Interviewer: What chemical problem does this site on bacterial purine nucleoside phosphorylase pose for a minibinder?

Designer: It presents strand backbone, aromatic rings and charged side chains close together. A binder has to cover the greasy surfaces while compensating any polar group that it takes away from water. All the structures, gains, losses and neutral effects here are computed estimates rather than measurements.

Interviewer: The target sequence is: MTTRGGEAGAGVAPLHDVDAVPGFDAIGAVAFTTTRQRGSFAWQSPDPAIDVFARWSTLAEGLDAHARRLATAHQVHGDTVLVHQPGWDGWLRARGADGHVALAPGTAMAVTVADCVPVFIAHPAGATAIVHSGWRGTVANVTGRAIERLVAAGFAARDLSLHCGPAICGSCYEVSPDVYRALTGRTVPRPTPVDLRAIIVDHASAAGVSRVSTSPWCTRCHNDRFYSHRCGDAGRQLGVIVWGGGASRSG

The starting binder, 69 residues long, is: MLKIKIIREGGYLLVQVFNEEGFVNELILKKLTPEANKLADELEERKDSMTEEEAIELIRKYVPVYEPV

Predicted starting complex, target first:
């Protein structure tokens, strides 16, 4: 249980309430992970429900310049990926999914995380995706499913950029031998640390994605900045992606 | 046991669906179009007799999502 870091008076320290995805602005995407400073987005937490709803509402309003739709889901640690359609205005929390794809501008998408990996994907032609990938989603390759949806729609894998956001790091994420074997195909005799983001990057590279990156942040090592399930937090930060405009503005 | 909460307020429609295990689905439509009001009316009329799947399918008339096959 950590206190909010960076709570300072005006003009003392910069406010860092998000971890922006490096380089996605140059592509044309707005992508970030929130921090403790934005509070918890978890619907099932000790925070009063009205406070959680207010945070989601404020987030949604902040995305209005880019999107008429905010799509989320009840996450089940599976490999179901939803491809969202235009034609509605509002906010969806769908049943039973861990990934989201938008093939055109106008739909913001979000996942809740605390240790599990928020994976951000963007194509310069305006397609975006985000997945929630814990160890089960990594075994099932939910990231690969999102890439498949983009490729099937004509967004070539070689043109995608993919970023693994703040998550539990390989030094901190000890798993049982059965989980380790499920993730790696290798047998170990005792609980062993594993790096989910490294495995996800390998999956993305195997699918043909050439531009991959990983956040330096570990949610457990930096529990003062991010919620961590392993640290016992009920709170969750939010990974968010939306198409914000064309990348060619810079000359 | 399915519980459905429907609120029309401030020009918005809020729909929440709960099952015995908790929160399942939520939709907010930012405009009370004739279609949004029709959704709300139908949900109100049927909320005591719908399955979870039926409620989700009714919501999907207004928020089409594509699931992989």
């Amino acid at each position: 249980m950590t206190t909010r870091g960076g709570e300072a008076g005006a003009g003392v320290a910069p406010l860092h309430d998000v971890d922006a995805v490096p380089g996605f602005d140059a592509i044309g995407a707005v992508a970030f992970t929130t921090t403790r400073q934005r509070g918890s987005f978890a619907w099932q937490s000790p925070d009063p429900a009205i406070d959680v709803f207010a945070r989601w509402s404020t987030l949604a309003e902040g995305l209005d310049a880019h999107a008429r739709r905010l799509a989320t889901a009840h996450q089940v640690h599976g490999d179901t990926v939803l491809v969202h359609q235009p034609g509605w205005d509002g906010w969806l929390r769908a049943r039973g999914a861990d990934g989201h794809v938008a093939l055109a501008p106008g739909t913001a998408m979000a996942v809740t995380v605390a240790d599990c990996v928020p994976v951000f994907i963007a194509h310069p032609a305006g397609a975006t995706a985000i997945v929630h990938s814990g160890w089960r989603g990594t075994v099932a390759n939910v990231t690969g499913r999102a890439i498949e949806r983009l490729v099937a729609a004509g967004f070539a894998a070689r043109d995608l950029s993919l970023h693994c956001g703040p998550a539990i790091c390989g030094s901190c994420y000890e798993v049982s031998p059965d989980v380790y074997r499920a993730l790696t195909g290798r047998t170990v005799p005792r609980p062993t640390p594993v790096d989910l983001r490294a495995i996800i990057v390998d999956h993305a590279s195997a699918a043909g994605v050439s531009r991959v990156s990983t956040s330096p942040w570990c949610t457990r090592c930096h529990n003062d900045r991010f919620y961590s399930h392993r640290c016992g937090d009920a709170g969750r930060q939010l990974g968010v992606i939306v198409w914000g405009g064309g990348a060619s503005r810079s000359g | 046991m399915l519980k459905i909460k429907i609120i029309r307020e401030g020009g918005y429609l809020l729909v929440q669906v709960f099952n015995e295990e908790g929160f399942v689905n939520e939709l907010i439509l930012k405009k009370l179009t004739p279609e949004a009001n029709k959704l709300a009316d139908e949900l109100e009329e049927r909320k005591d007799s719908m399955t979870e799947e039926e409620a989700i399918e009714l919501i999907r008339k207004y928020v089409p999502v594509y699931e992989p096959v």

Each mutant is compared with the baseline, the best binder so far. What does I28V do?

Designer: I28, on the binder's third strand, rests against target F53 and W91 and shares a backbone hydrogen bond with W91. The edit is predicted to be neutral, so the baseline stays. Valine keeps the hydrogen bond but loses the packing, which suggests that isoleucine's extra carbon contributes little.

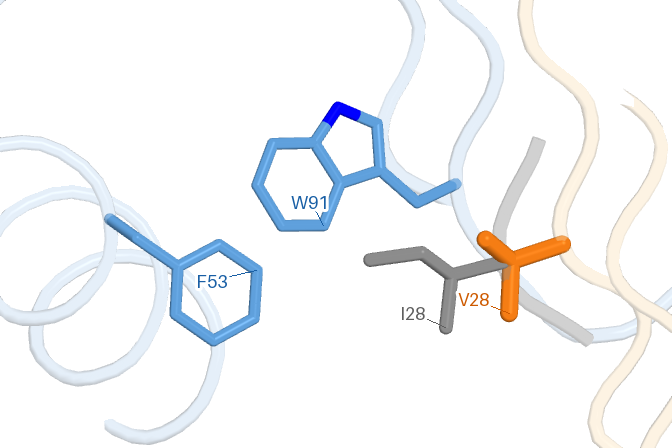
I28V beside target F53 and W91, with the old side chain in gray, the new one in orange and target residues in blue. Here and below, any dashes link polar atoms that lie close in one sampled model; the discussion ignores those that don't recur across predictions.

Interviewer: And I28V together with V65T?

Designer: V65 lies in a binder loop, just grazing target V83, H84 and L92. The pair is predicted to be strongly deleterious, and no reliable bound arrangement emerges. Since I28V alone changes little, suspicion falls on threonine's hydroxyl in a fairly greasy spot, or on the combination.

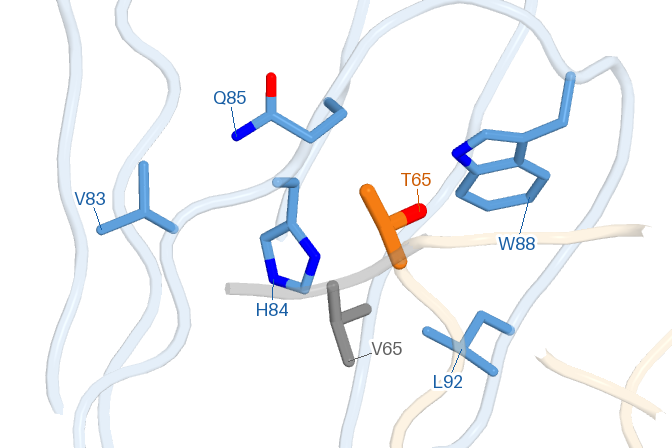
V65T laid onto the earlier pose, near target V83, H84, W88 and L92.

Interviewer: What about K30I with E67I?

Designer: Both are loop positions. K30 forms a salt bridge with target D64, bonds to the D89 backbone and touches G90, while E67 leans on target L82. This mutant is computed to be highly unfavorable and cannot be placed with confidence. Losing the salt bridge may matter, but the two edits aren't separated.

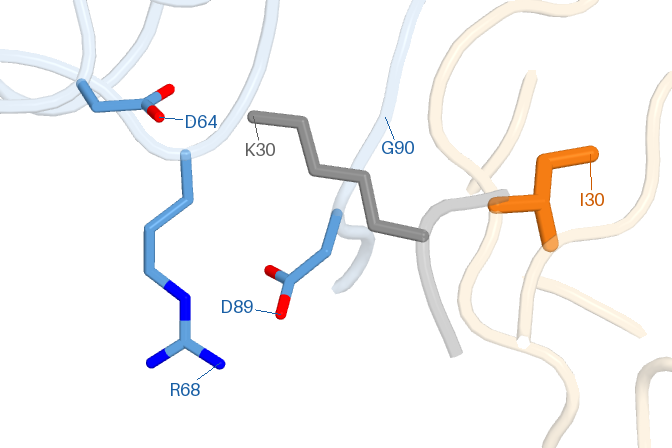
K30I laid onto the earlier pose, near target D64, R68, D89 and G90.

Interviewer: How does L27F fare?

Designer: L27, on the third strand, only brushes target W91. The edit is predicted to impair binding severely. There is no trustworthy pose to explain why, though a rigid ring might not fit where leucine does.

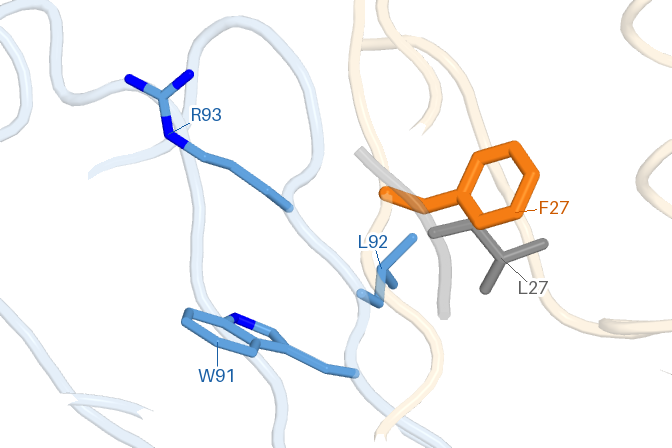
L27F with target W91, L92 and R93.

Interviewer: And next door, E26M?

Designer: E26 pairs its backbone with that of target R93. The edit is predicted to improve binding and joins the baseline. Methionine keeps the pairing and adds packing against target W91, so a flexible, nonpolar chain probably suits that ring better than a carboxylate does.

Elsewhere, binder F23 gains contact with target W43 and a hydrogen bond to R93, and binder E21 gains one to target Q44. Binder K31 is no longer near the like charge of target R68, while binder V24 and Y66 lose their packing on target R95 and V83, respectively.

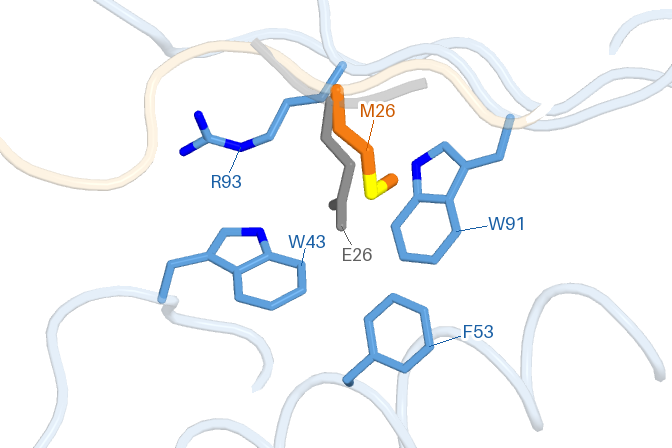
E26M with target W43, F53, W91 and R93.

Interviewer: From there, what do M26Q and L27Y do?

Designer: M26 has those contacts with target W91 and R93, and L27 skims target W88, W91 and L92. Together the edits are computed to be very unfavorable, leaving the pose uncertain. Tyrosine may share phenylalanine's difficulty, and glutamine puts a polar amide in place of a greasy tip. Either could be responsible.

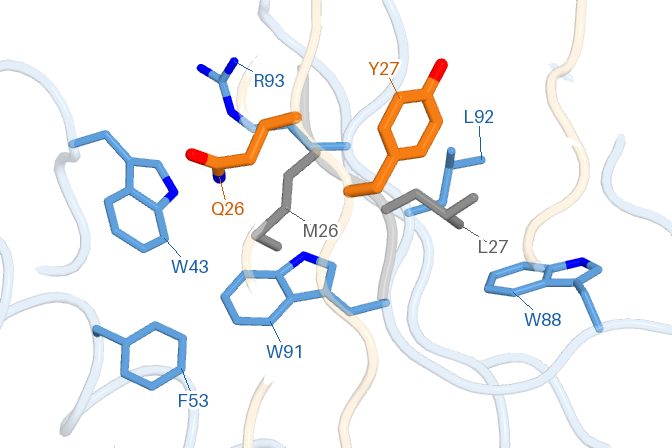
M26Q and L27Y with target W88, W91, L92 and R93.

Interviewer: What happens with F23Y and R60N?

Designer: F23, on the third strand, lies against target W43 and R93. R60, on the second helix, hardly reaches target R95. The mutant is predicted to be neutral and isn't kept. Tyrosine only grazes target R93, asparagine finds no steady partner, and the contacts of binder E21 with target Q44 and binder V63 with target W88 disappear. The contacts don't explain why this costs so little.

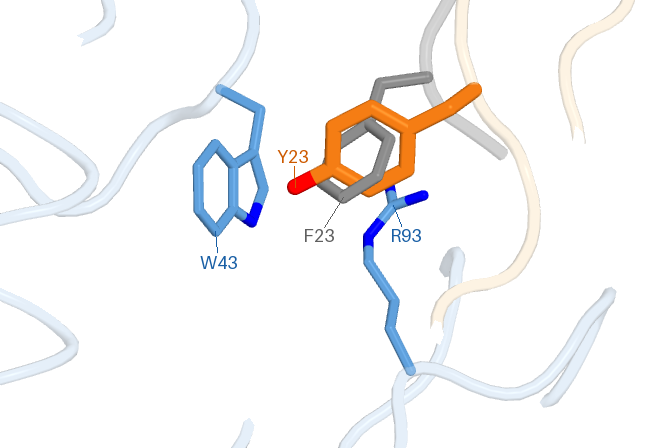
F23Y with target W43 and R93.

Interviewer: And shortening an acid, with E67D?

Designer: In this baseline, E67 hydrogen-bonds to target Q85. Predicted binding is essentially unchanged, so glutamate stays. Aspartate sits loosely by target T80, V81 and L82, while binder P64 gains packing on target W88 and binder V65 loses it on target L92. That hydrogen bond seems dispensable.

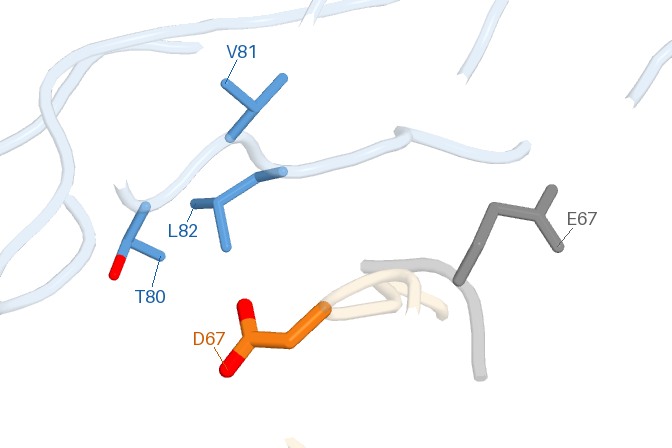
E67D near target T80, V81 and L82, with the old binder laid onto the new pose.

Interviewer: Suppose L27F comes with R60D?

Designer: Both old residues make only glancing contact, L27 with target W88, W91 and L92, and R60 with target R95. The combination is predicted to be strongly deleterious, with no dependable pose. An acid near an arginine sounds attractive, but any benefit apparently fails to offset the phenylalanine.

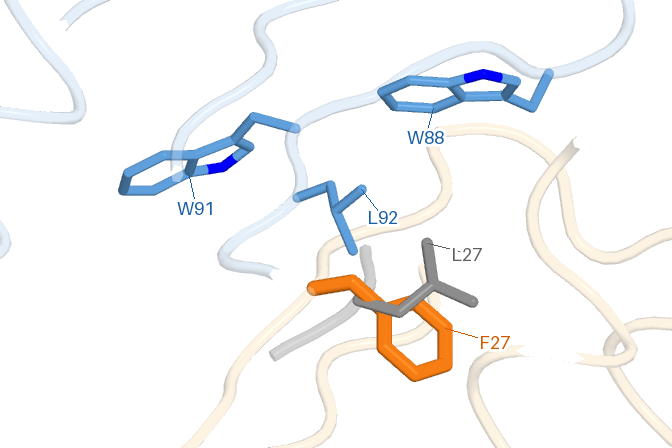
L27F with target W88, W91 and L92.

Interviewer: What does L29Y do?

Designer: L29, also on the third strand, nestles against target W88. Tyrosine there is predicted to impair binding greatly. The complex is too uncertain to read, but the larger, more polar ring may crowd the tryptophan or disturb the binder's fold.

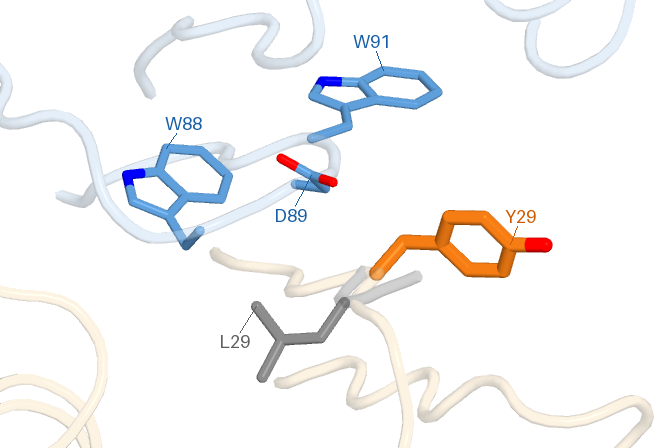
L29Y laid onto the earlier pose, near target W88, D89 and W91.

Interviewer: How about E52A, on the second helix?

Designer: E52 lies along target R95 and forms a salt bridge with it. The edit is computed to be unfavorable. Alanine makes no lasting contact, so the missing charge pair is the likely cause. Binder N25 gains a hydrogen bond to the target R93 backbone, but binder E21 and V24 let go of target Q44 and H74.

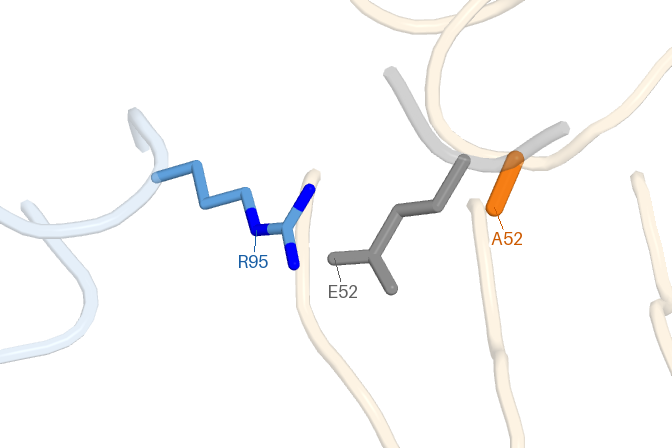
E52A with target R95.

Interviewer: And L27F alone, now that M26 is present?

Designer: L27 still sits at the fringe of target W88, W91 and L92. Again the edit is predicted to be highly deleterious, without a credible pose. Phenylalanine therefore needs no help from R60D to do harm, and light contact doesn't mean that a position is free to change.

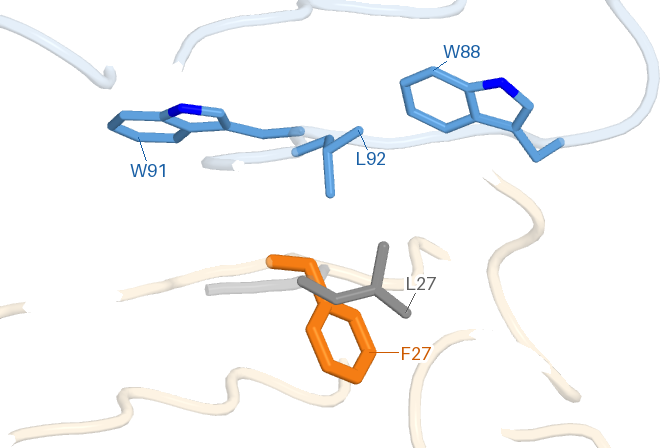
L27F beside target W88, W91 and L92.

Interviewer: What comes of K30G paired with R60D?

Designer: Here K30 rests on target D89 and G90 and bonds to the D89 backbone, while binder R60 is just within reach of target R95. The mutant is computed to be very unfavorable, and its placement is unresolved. Glycine removes the side chain and may loosen the loop, though R60D could contribute too.

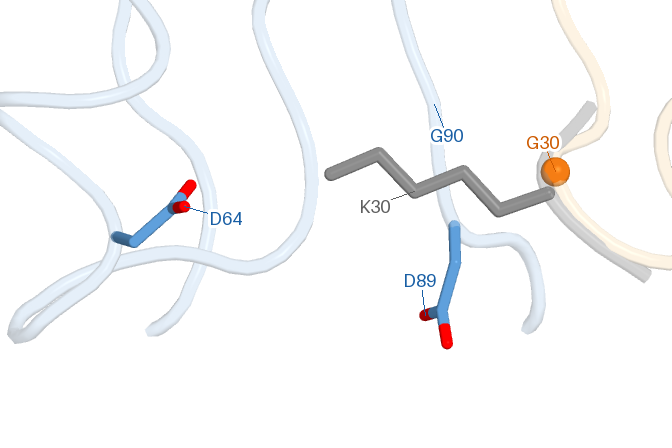
K30G laid onto the earlier pose, near target D64, D89 and G90.

Interviewer: What about Y12K with V65I?

Designer: Y12, on the second strand, has no steady contact with the target, and V65 touches target L92. The pair is predicted to be beneficial, and both enter the baseline. I65 packs against target W88 and L92 and makes a backbone hydrogen bond with Q85, though binder E53 loses its salt bridge to target R95. K12 has no steady partner either. The closer fit of the loop is a plausible reason, but an indirect effect of lysine can't be excluded.

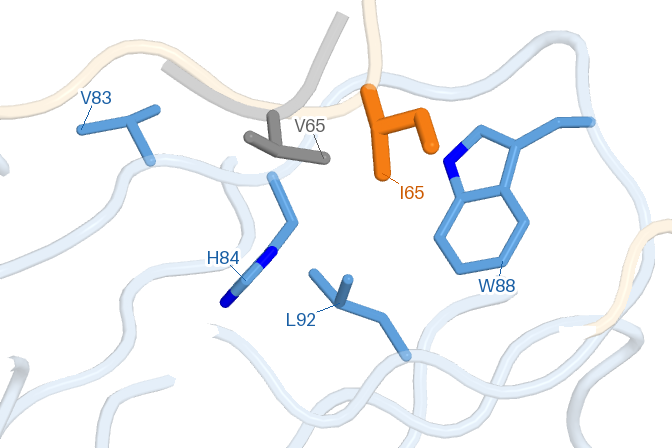
V65I with target V83, H84, W88 and L92.

Interviewer: And at that same position, I65G?

Designer: I65 has those contacts with target Q85, W88 and L92. The edit is predicted to impair binding severely. Glycine loses both the packing and the hydrogen bond, merely skimming the target loop, although binder V69 picks up target T80. A nonpolar side chain probably helps hold this stretch of backbone in place.

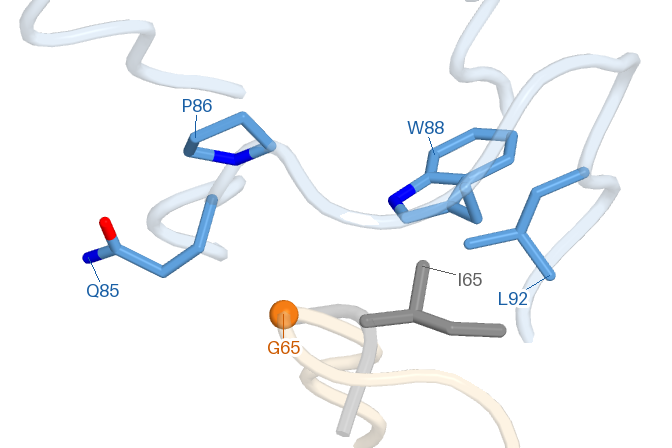
I65G with target Q85, P86, W88 and L92.

Interviewer: How about I56D together with I65V?

Designer: I56, on the second helix, leans on target R95, and I65 still lies against target W88 and L92. This mutant is computed to be highly favorable, and both edits are carried forward. D56 stays against target R95, and V65 keeps all of isoleucine's contacts. Binder N25 gains a hydrogen bond to the target R93 backbone, and binder E67 settles against target V83 and Q85.

An acid plausibly complements the arginine better than isoleucine does, although D56 shows no salt bridge. The edits come together, so neither can take sole credit.

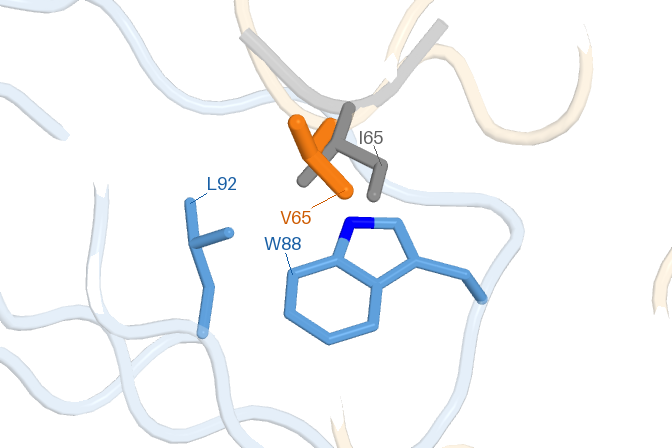
I65V with target W88 and L92.

Interviewer: What does L27K do?

Designer: In this baseline, L27 rests against target W88. Lysine is predicted to be strongly deleterious. It makes a backbone hydrogen bond with target W91, but neither it nor binder L29 retains packing on target W88. Binder K30 loses its salt bridge to target D64, and binder N25 its bond to target R93. The binder's tail gains contacts with target V81, A94 and R149, apparently without compensating. A charge in this greasy spot may unsettle the whole strand.

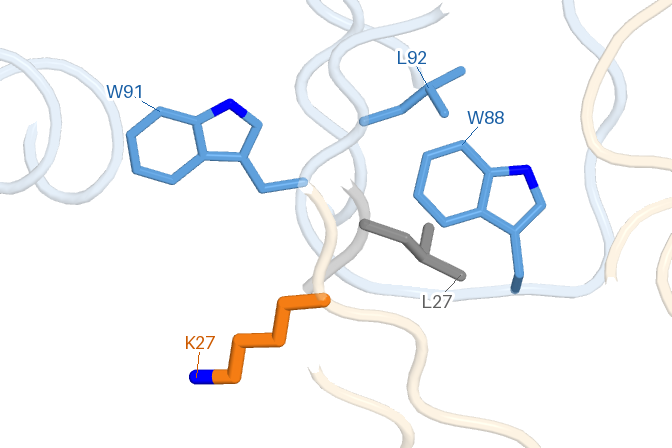
L27K with target W88, W91 and L92.

Interviewer: And V24I?

Designer: V24, on the third strand, touches target H74. The edit is predicted to be neutral, so valine stays. Isoleucine touches the same histidine, while binder E52 loses its packing on target R95. There seems to be room for another carbon, but no reward.

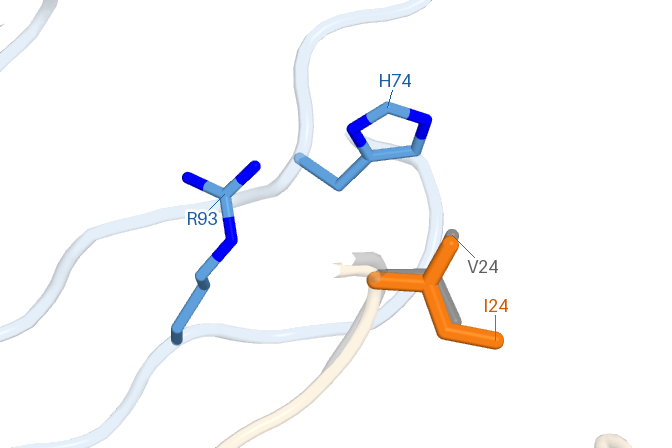
V24I with target H74 and R93.

Interviewer: Which binder comes out best overall?

Designer: The one carrying Y12K, E26M and I56D, with position 65 back at valine. Its modelled interface is confident, and it is computed to be far more favorable than the start.

Its sequence is: MLKIKIIREGGKLLVQVFNEEGFVNMLILKKLTPEANKLADELEERKDSMTEEEADELIRKYVPVYEPV

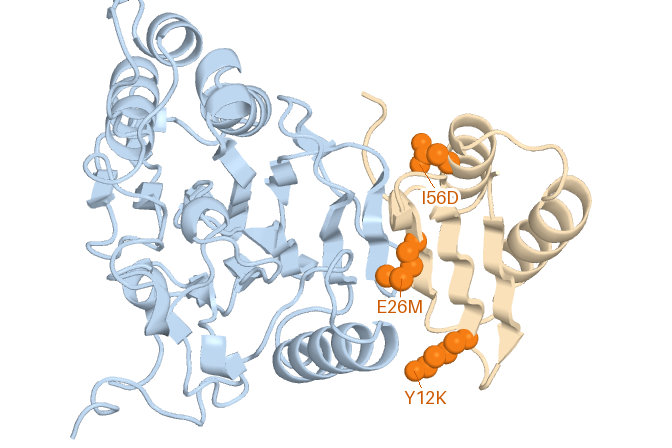
The whole final complex, with the target in pale blue, the binder in pale orange and the side chains of Y12K, E26M and I56D as orange spheres.

Interviewer: So what does this target want from a binder?

Designer: The predictions favor backbone pairing, from binder positions 26, 28 and 30 to target R93, W91 and D89, and from binder positions 65 and 67 to target Q85 and V83. Around it they favor nonpolar, nonaromatic side chains: methionine at 26 against target W91, leucines at 27 and 29 against target W88, and valine or isoleucine at 28 and 65.

They also favor complementary charge, with glutamate at 52 and probably aspartate at 56 facing target R95, and probably lysine at 30 near target D64. Positions 23, 24 and 67 appear to tolerate conservative edits. The things to avoid are an aromatic ring or lysine at 27, tyrosine at 29, losing the acid at 52, and glycine, or probably threonine, at 65.